User: The target is a DUF2141 domain-containing protein from Thioflexithrix psekupsensis: MFLGSWTFPVYAADVNLIVTGITQMTGQVRAALFDKAESFPNRLTDSVQRQAVAVTTGEAALTFSGVVAGTYAIAVFHDANNNGVLDRNFAGIPTELYGFSNNARSTLGSPRFAQAAFTVEEENVEVEIDVK

The starting design is an 85-residue minibinder: DEELREEYEKYKKKLAEAKKLLLSRADSEEERREVENTMKLIEAQMEEFYREALEENEDDEEGVEELRRKYYKLFREYFPFNFFQ

The predicted pose of the binder on its target:
């Protein structure tokens, strides 16, 4: 009699991201997908996937493929000069456009993971982020 | 002390520019009020640091550097935009 573990299908889906609000048709949109609150949105190397796409219009599309079922948040910015970093002023306030899933915001910093969180299950997920 | 005054005025001007940037992103009266209130707190603390620097009568160069360090520490406390590091 076998009473061991059961193997169940692992659900994976694509997360299709549309980024809107881009005002300069240069550089790239860079996005990161996070699955841990302690990593979001600071620790880029702890994000589970990262994607970039060249900007050609005021709207950009990115796909995070094969995302296993779970809870995630997305952070995105428009790297207008393609230097690989989010440019900031003297006070550390970003001068390039940025945004988060659920259009979560914090007036004086970044939102918490819970504000930006969405669930991935069996179906593909559509996420729209308006950058500012 | 003219060098200390110039440093204080320089960062007050920079903070006014930062205020405009943050207000341009605010979508509600609550967000605008938070920006306004935060700027008042920062300005008050900046003035206090400036006054303290004048009272300490430090070398102009060393005093200016210390005031600058206090201002950057203050800005990091109020503007935790630490993402995409």
């Amino acid at each position: 009699m076998f009473l061991g573990s059961w193997t169940f299908p692992v659900y994976a889906a694509d997360v299709n991201l549309i980024v809107t609000g881009i005002t300069q048709m240069t550089g790239q949109v860079r996005a990161a997908l996070f699955d841990k609150a302690e990593s979001f949105p600071n620790r880029l190397t702890d994000s589970v996937q990262r994607q970039a796409v060249a900007v050609t219009t005021g709207e950009a599309a990115l796909t995070f493929s094969g995302v296993v079922a779970g809870t995630y948040a997305i952070a995105v910015f428009h790297d207008a000069n393609n230097n690989g970093v989010l440019d900031r002023n003297f006070a550390g306030i970003p001068t390039e456009l940025y945004g988060f899933s659920n259009n979560a915001r914090s007036t004086l910093g970044s939102p918490r993971f819970a504000q930006a969180a969405f669930t991935v299950e069996e179906e593909n997920v559509e996420v729209e982020i308006d950058v500012k | 002390d003219e060098e200390l005054r110039e440093e204080y005025e320089k960062y007050k001007k920079k903070l006014a520019e930062a205020k405009k940037l943050l207000l341009s992103r605010a979508d509600s009266e609550e967000e605008r009020r938070e920006v306004e209130n935060t700027m008042k707190l920062i300005e008050a603390q900046m003035e206090e640091f400036y006054r303290e620097a004048l009272e300490e009568n430090e070398d102009d160069e060393e005093g200016v550097e210390e005031l600058r360090r206090k201002y950057y520490k203050l800005f990091r406390e109020y503007f935790p935009f630490n993402f995409f590091q």

How does it sit on the target?

Expert: Its three helices gather around target Phe90, Ala91, Ile93 and Leu108, with salt bridges to target Arg105 and Lys132. Its C-terminal loop lays Phe79, Phe81, Phe83 and Phe84 along a largely hydrophobic surface. The structures and binding effects are all computed, not measured, and may be mistaken.

User: What happens with F81A and F83R together?

Expert: Binder Phe81 touches target Ile93, Pro94, Leu108 and Gly109, while Phe83 fills a target pocket that includes Leu86, Tyr98 and Phe100. This candidate is predicted to bind far worse. Ala81 only grazes target Asn42, Arg83 lies against target Gly109, and both lose their backbone hydrogen bonds to target Arg88. Removing one ring and bringing a charge to a greasy pocket probably dislodges the loop, though the effects cannot be separated.

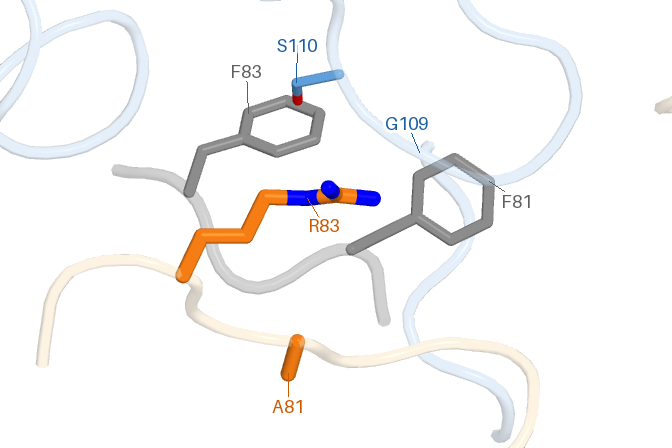
F81A and F83R near target Gly109 and Ser110, with the old binder overlaid on the new pose, old side chains gray, new ones orange and target residues blue. Here and below, any dashes link polar atoms that lie close in one sampled model; only those that persist from model to model count as bonds in the text.

User: And L22K with F83V?

Expert: Binder Leu22 rests against target Ile93, and Phe83 occupies that pocket. The pair is predicted to destabilize the complex greatly, and the model cannot place the binder reliably. Lysine may suit Ile93 poorly, or valine may be too small for the pocket, but there are no dependable contacts to judge from.

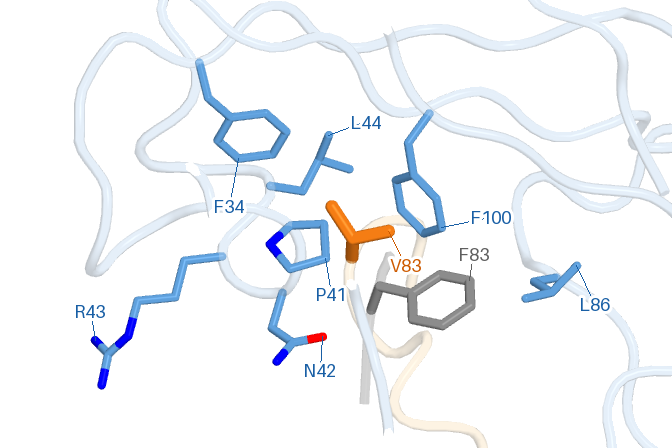
F83V with target residues including Pro41, Leu86 and Phe100.

User: What does F75E do?

Expert: Binder Phe75, in the third helix, covers target Phe90 and Ala91. With glutamate there, the design is much less likely to bind, by the model. Glu75 hardly reaches either residue, and binder Ala18 and Glu34 lose touch with target Phe90 and Leu108, respectively. A carboxylate is probably a poor replacement for a ring in this nonpolar cluster.

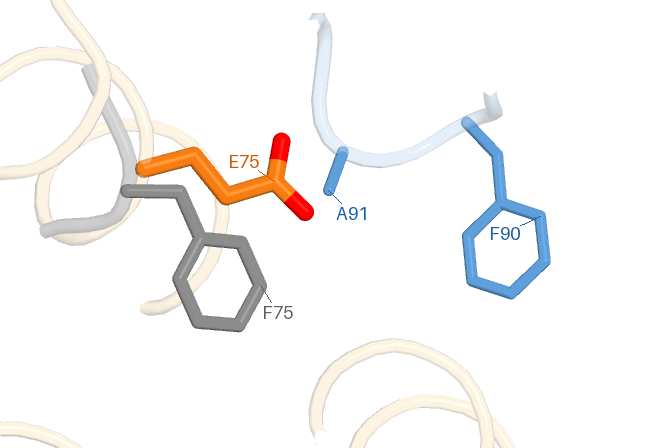
F75E beside target Phe90 and Ala91.

User: How about D27Q with F84S?

Expert: Binder Asp27, in the loop after the first helix, forms salt bridges with target Arg105 and Lys132. Phe84 meets target Ala75, Val76, Phe77 and Leu86. Predicted binding is far worse, with no trustworthy placement of the binder. Losing the charge, the hydrophobic anchor or both could be responsible.

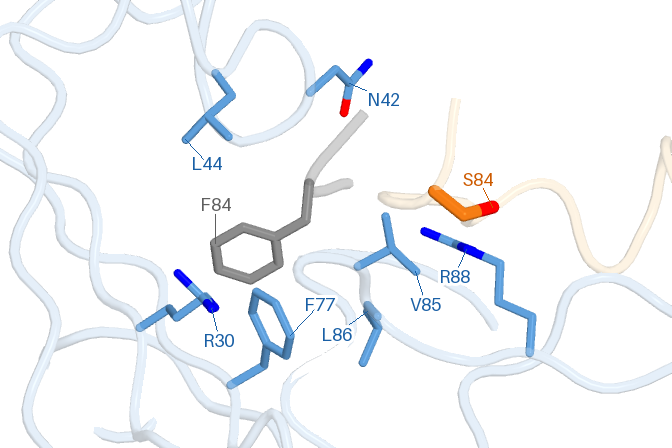
F84S overlaid on the earlier design's pose, near target Leu44, Phe77 and Leu86.

User: What about A18M?

Expert: Binder Ala18, in the first helix, touches target Phe90. The substitution is predicted to destabilize the complex. Met18 keeps that contact and also reaches target Ala91 and Ile93, so the contacts do not explain the result. The longer side chain may crowd a snug spot.

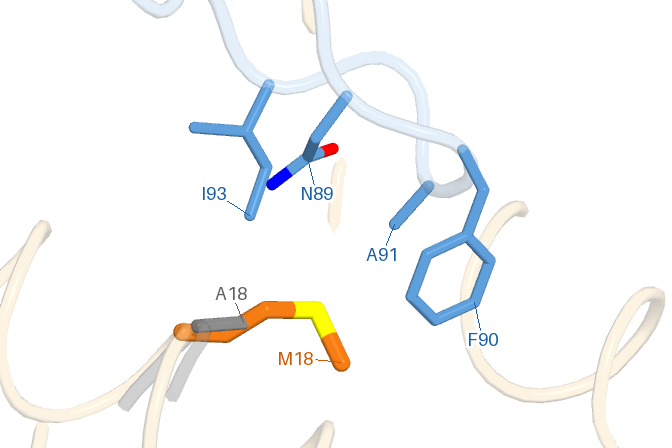
A18M with target Asn89, Phe90, Ala91 and Ile93.

User: And E31L?

Expert: Binder Glu31, in the second helix, makes a salt bridge with target Arg105. This candidate is predicted to bind worse. Leu31 loses the bridge and only brushes target Thr107, suggesting that this polar edge has little use for a hydrocarbon side chain.

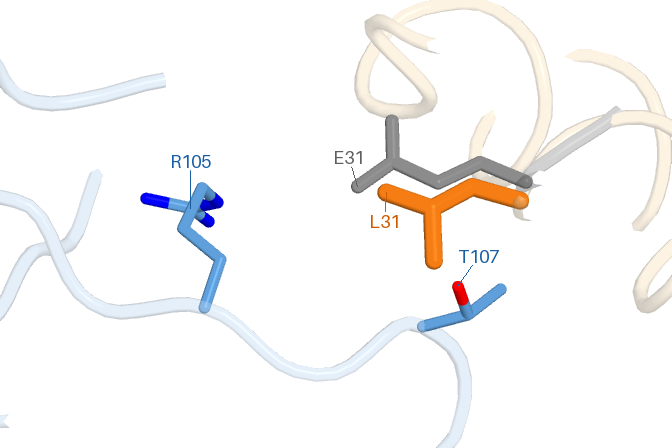
E31L near target Arg105 and Thr107.

User: What comes of P80S with F84V?

Expert: Binder Pro80 skims target Leu108, Gly109 and Ser110. Phe84 has its hydrophobic patch and a backbone hydrogen bond to target Pro41. By the model, the pair makes binding less likely. Ser80 gains backbone hydrogen bonds with target Leu108 and Ser110, but Val84 leaves the patch for target Asn42, whose backbone bond with binder Gln85 disappears. The lost anchor plausibly outweighs the new bonds, although neither substitution is seen alone.

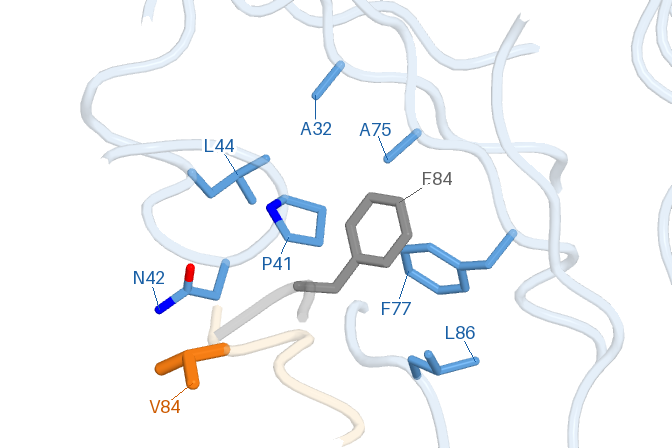
F84V with target residues including Pro41, Asn42, Ala75 and Phe77.

User: How does F79Y fare?

Expert: Binder Phe79 sits among target Ala91, Ile93 and Leu108. Tyrosine is predicted to destabilize the complex severely. It retains Ile93 and Leu108 but loses Ala91, while binder Ala18 loses target Phe90. A buried hydroxyl needs both room and a hydrogen-bond partner, and this site may offer neither.

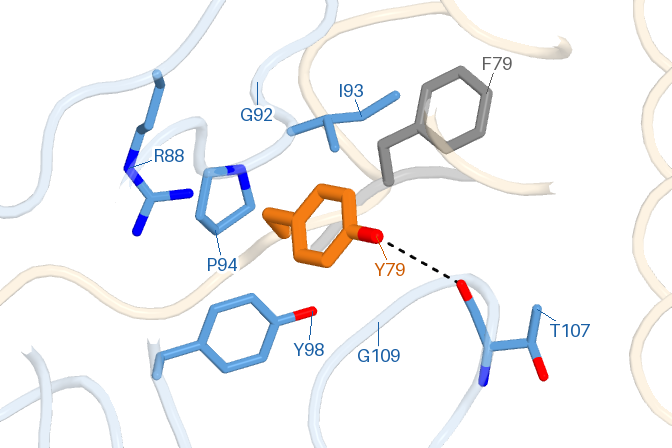
F79Y near target Ile93, Pro94 and Tyr98, with the old binder overlaid on the new pose.

User: What about F83I?

Expert: Binder Phe83 contacts target Pro41, Leu86, Pro94, Tyr98, Phe100 and Ser110. This candidate is predicted to bind better and replaces the starting design as the current lead. Ile83 gives up Pro41 and Pro94 but keeps the rest, along with the backbone bond to target Arg88. Binder Asn82 now meets target Asn42, and binder Arg25 bonds to the backbone of target Lys132, though it also approaches the like-charged target Arg105. Isoleucine may fill the pocket adequately while letting the loop settle more comfortably.

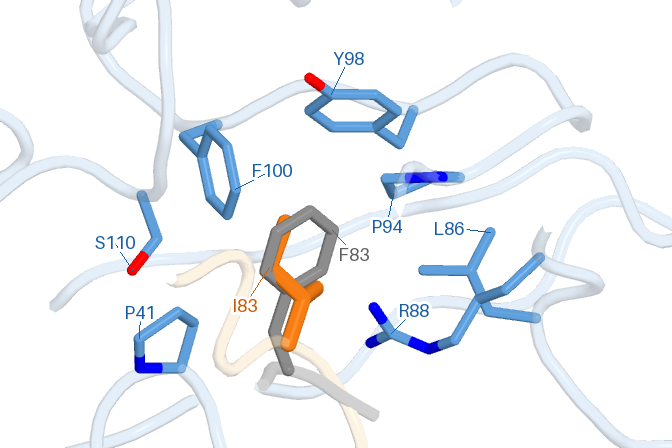
F83I among target residues including Leu86, Arg88, Tyr98 and Phe100.

User: With Ile83 carried forward, what do D27F and N82A do?

Expert: In the current lead, binder Asp27 pairs with target Lys132, and Asn82 touches target Asn42. The model makes this candidate far less likely to bind. Phe27 lies against target Arg105 and Lys132 without balancing their charge. Ala82 still touches Asn42, but binder Gln85 loses a hydrogen bond to it. The missing acid is a plausible cause, though N82A may contribute.

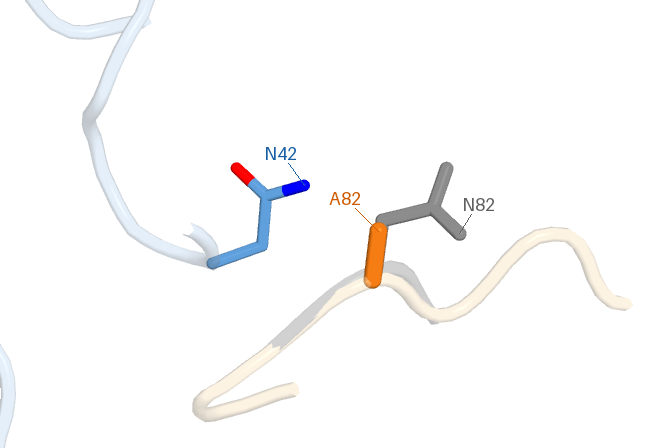
N82A beside target Asn42.

User: And L21Q with F79M?

Expert: Binder Leu21, in the first helix, meets target Thr95, while Phe79 spans target Ala91, Ile93 and Leu108. The result is predicted to bind much worse than the current lead. Gln21 hydrogen-bonds to target Asn89 and the Pro94 backbone, but Met79 retains only Ile93. The new polar bonds apparently cannot repay the hydrophobic contact lost across the two positions.

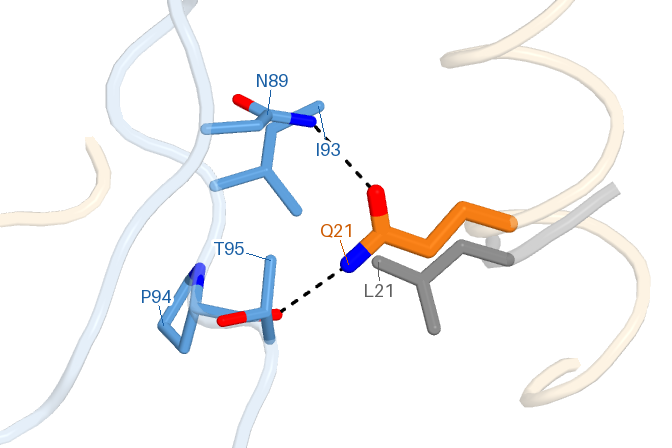
L21Q with target Asn89, Ile93, Pro94 and Thr95.

User: What does E55R do?

Expert: Binder Glu55, in the second helix, has no lasting contact with the target. Predicted binding is essentially unchanged, and the substitution is not kept. Arg55 also stays clear of the target, which probably explains why reversing the charge matters so little.

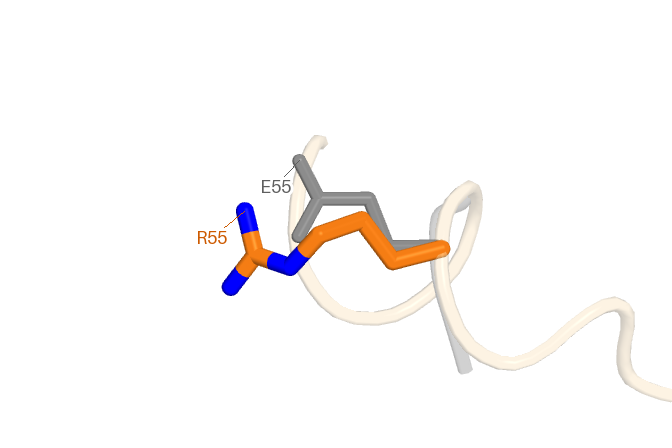
E55R, with no target residue near enough to draw.

User: How about F79V?

Expert: Binder Phe79 again starts against target Ala91, Ile93 and Leu108. Valine is predicted to destabilize the complex greatly. It touches Ile93 and Leu108 but misses Ala91, as tyrosine and methionine do. This suggests that the site needs the shape and nonpolar character of a plain phenyl ring.

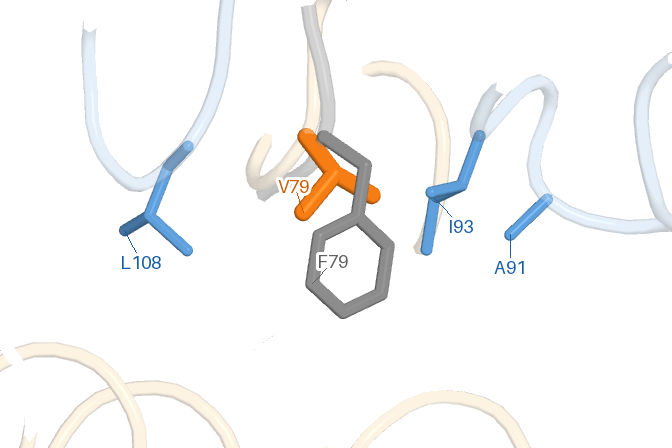
F79V with target Ala91, Ile93 and Leu108.

User: What happens with N82H and I83F?

Expert: Binder Asn82 touches target Asn42, and Ile83 sits against target Leu86, Tyr98, Phe100 and Ser110. This candidate is predicted to bind worse. Phe83 recovers target Pro41 and Pro94, His82 makes only glancing contact with target Asn42 and Arg88, and binder Gln85 loses a bond to Asn42. That fits the earlier preference for isoleucine, although this pair alone cannot rule out the histidine.

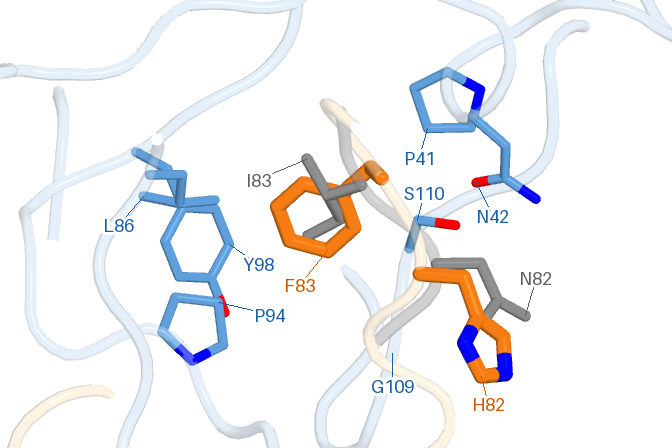
N82H and I83F near target Pro41, Asn42, Leu86, Pro94 and Tyr98.

User: And E31D with P80K?

Expert: In the current lead, binder Glu31 only grazes target Thr107, and Pro80 rests against target Gly109. The pair is predicted to stabilize the complex, so both substitutions join Ile83 in the current lead. Asp31 hydrogen-bonds to Thr107, and Lys80 makes backbone hydrogen bonds with target Leu108 and Ser110. Serine makes those same bonds, so replacing proline, which lacks a backbone NH, may matter more than adding lysine. The shorter acid may also suit Thr107, and neither substitution can take sole credit.

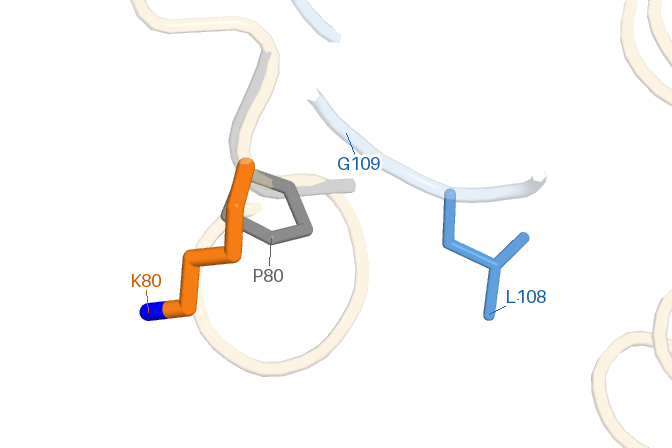
P80K beside target Leu108 and Gly109.

User: What about Y11F with N82H?

Expert: Binder Tyr11, in the first helix, touches target Phe90, and Asn82 touches target Asn42. By the model, this candidate is about as likely to bind as the current lead, which stays. Both new residues preserve those contacts, and binder Ile83 gains a backbone bond to Asn42. Unless the effects cancel, the hydroxyl seems dispensable and histidine tolerated, pointing to I83F as the earlier pair's liability.

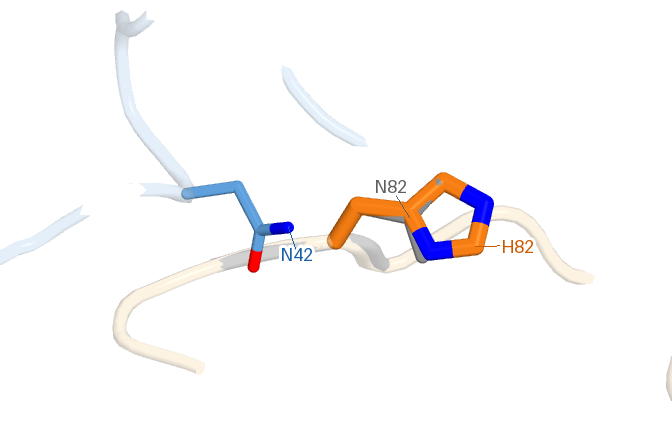
N82H beside target Asn42.

User: Which design comes out best overall?

Expert: The one carrying E31D, P80K and F83I, which has a confidently modelled interface and is predicted to bind far better than the start: DEELREEYEKYKKKLAEAKKLLLSRADSEEDRREVENTMKLIEAQMEEFYREALEENEDDEEGVEELRRKYYKLFREYFKFNIFQ

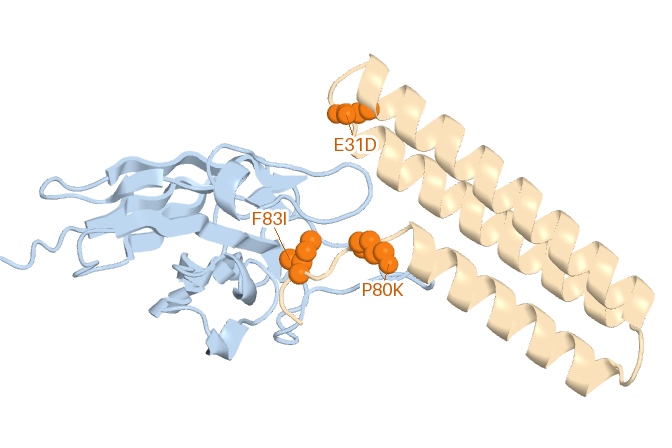
The final complex, with the target pale blue, the binder pale orange and the side chains changed by E31D, P80K and F83I as orange spheres.

User: What does this target want from a binder?

Expert: The predictions favor a hydrophobic C-terminal loop secured by backbone hydrogen bonds. Binder Phe79 and Phe81 cover target Ile93 and Leu108, and Phe84 reaches the patch around target Phe77. At binder position 83, isoleucine is preferred to phenylalanine against target Leu86, Tyr98 and Phe100. Around target Phe90, the favored binder residues are an aromatic Phe75 and a small Ala18.

At the polar edge, the predictions favor acids at binder positions 27 and 31, facing target Lys132 and Thr107, and a residue at 80 whose backbone can pair with target Leu108 and Ser110. The evidence for binder positions 27, 80, 81 and 84 comes only from paired substitutions, so it is less certain.

They disfavor charge in the hydrophobic sites, shrinking the aromatic anchors, methionine at binder position 18, leucine at 31 and every replacement tried at 79, even tyrosine. Fit appears to matter more than extra contact, since Met18 and Phe83 each touch more of the target than the residues the model prefers.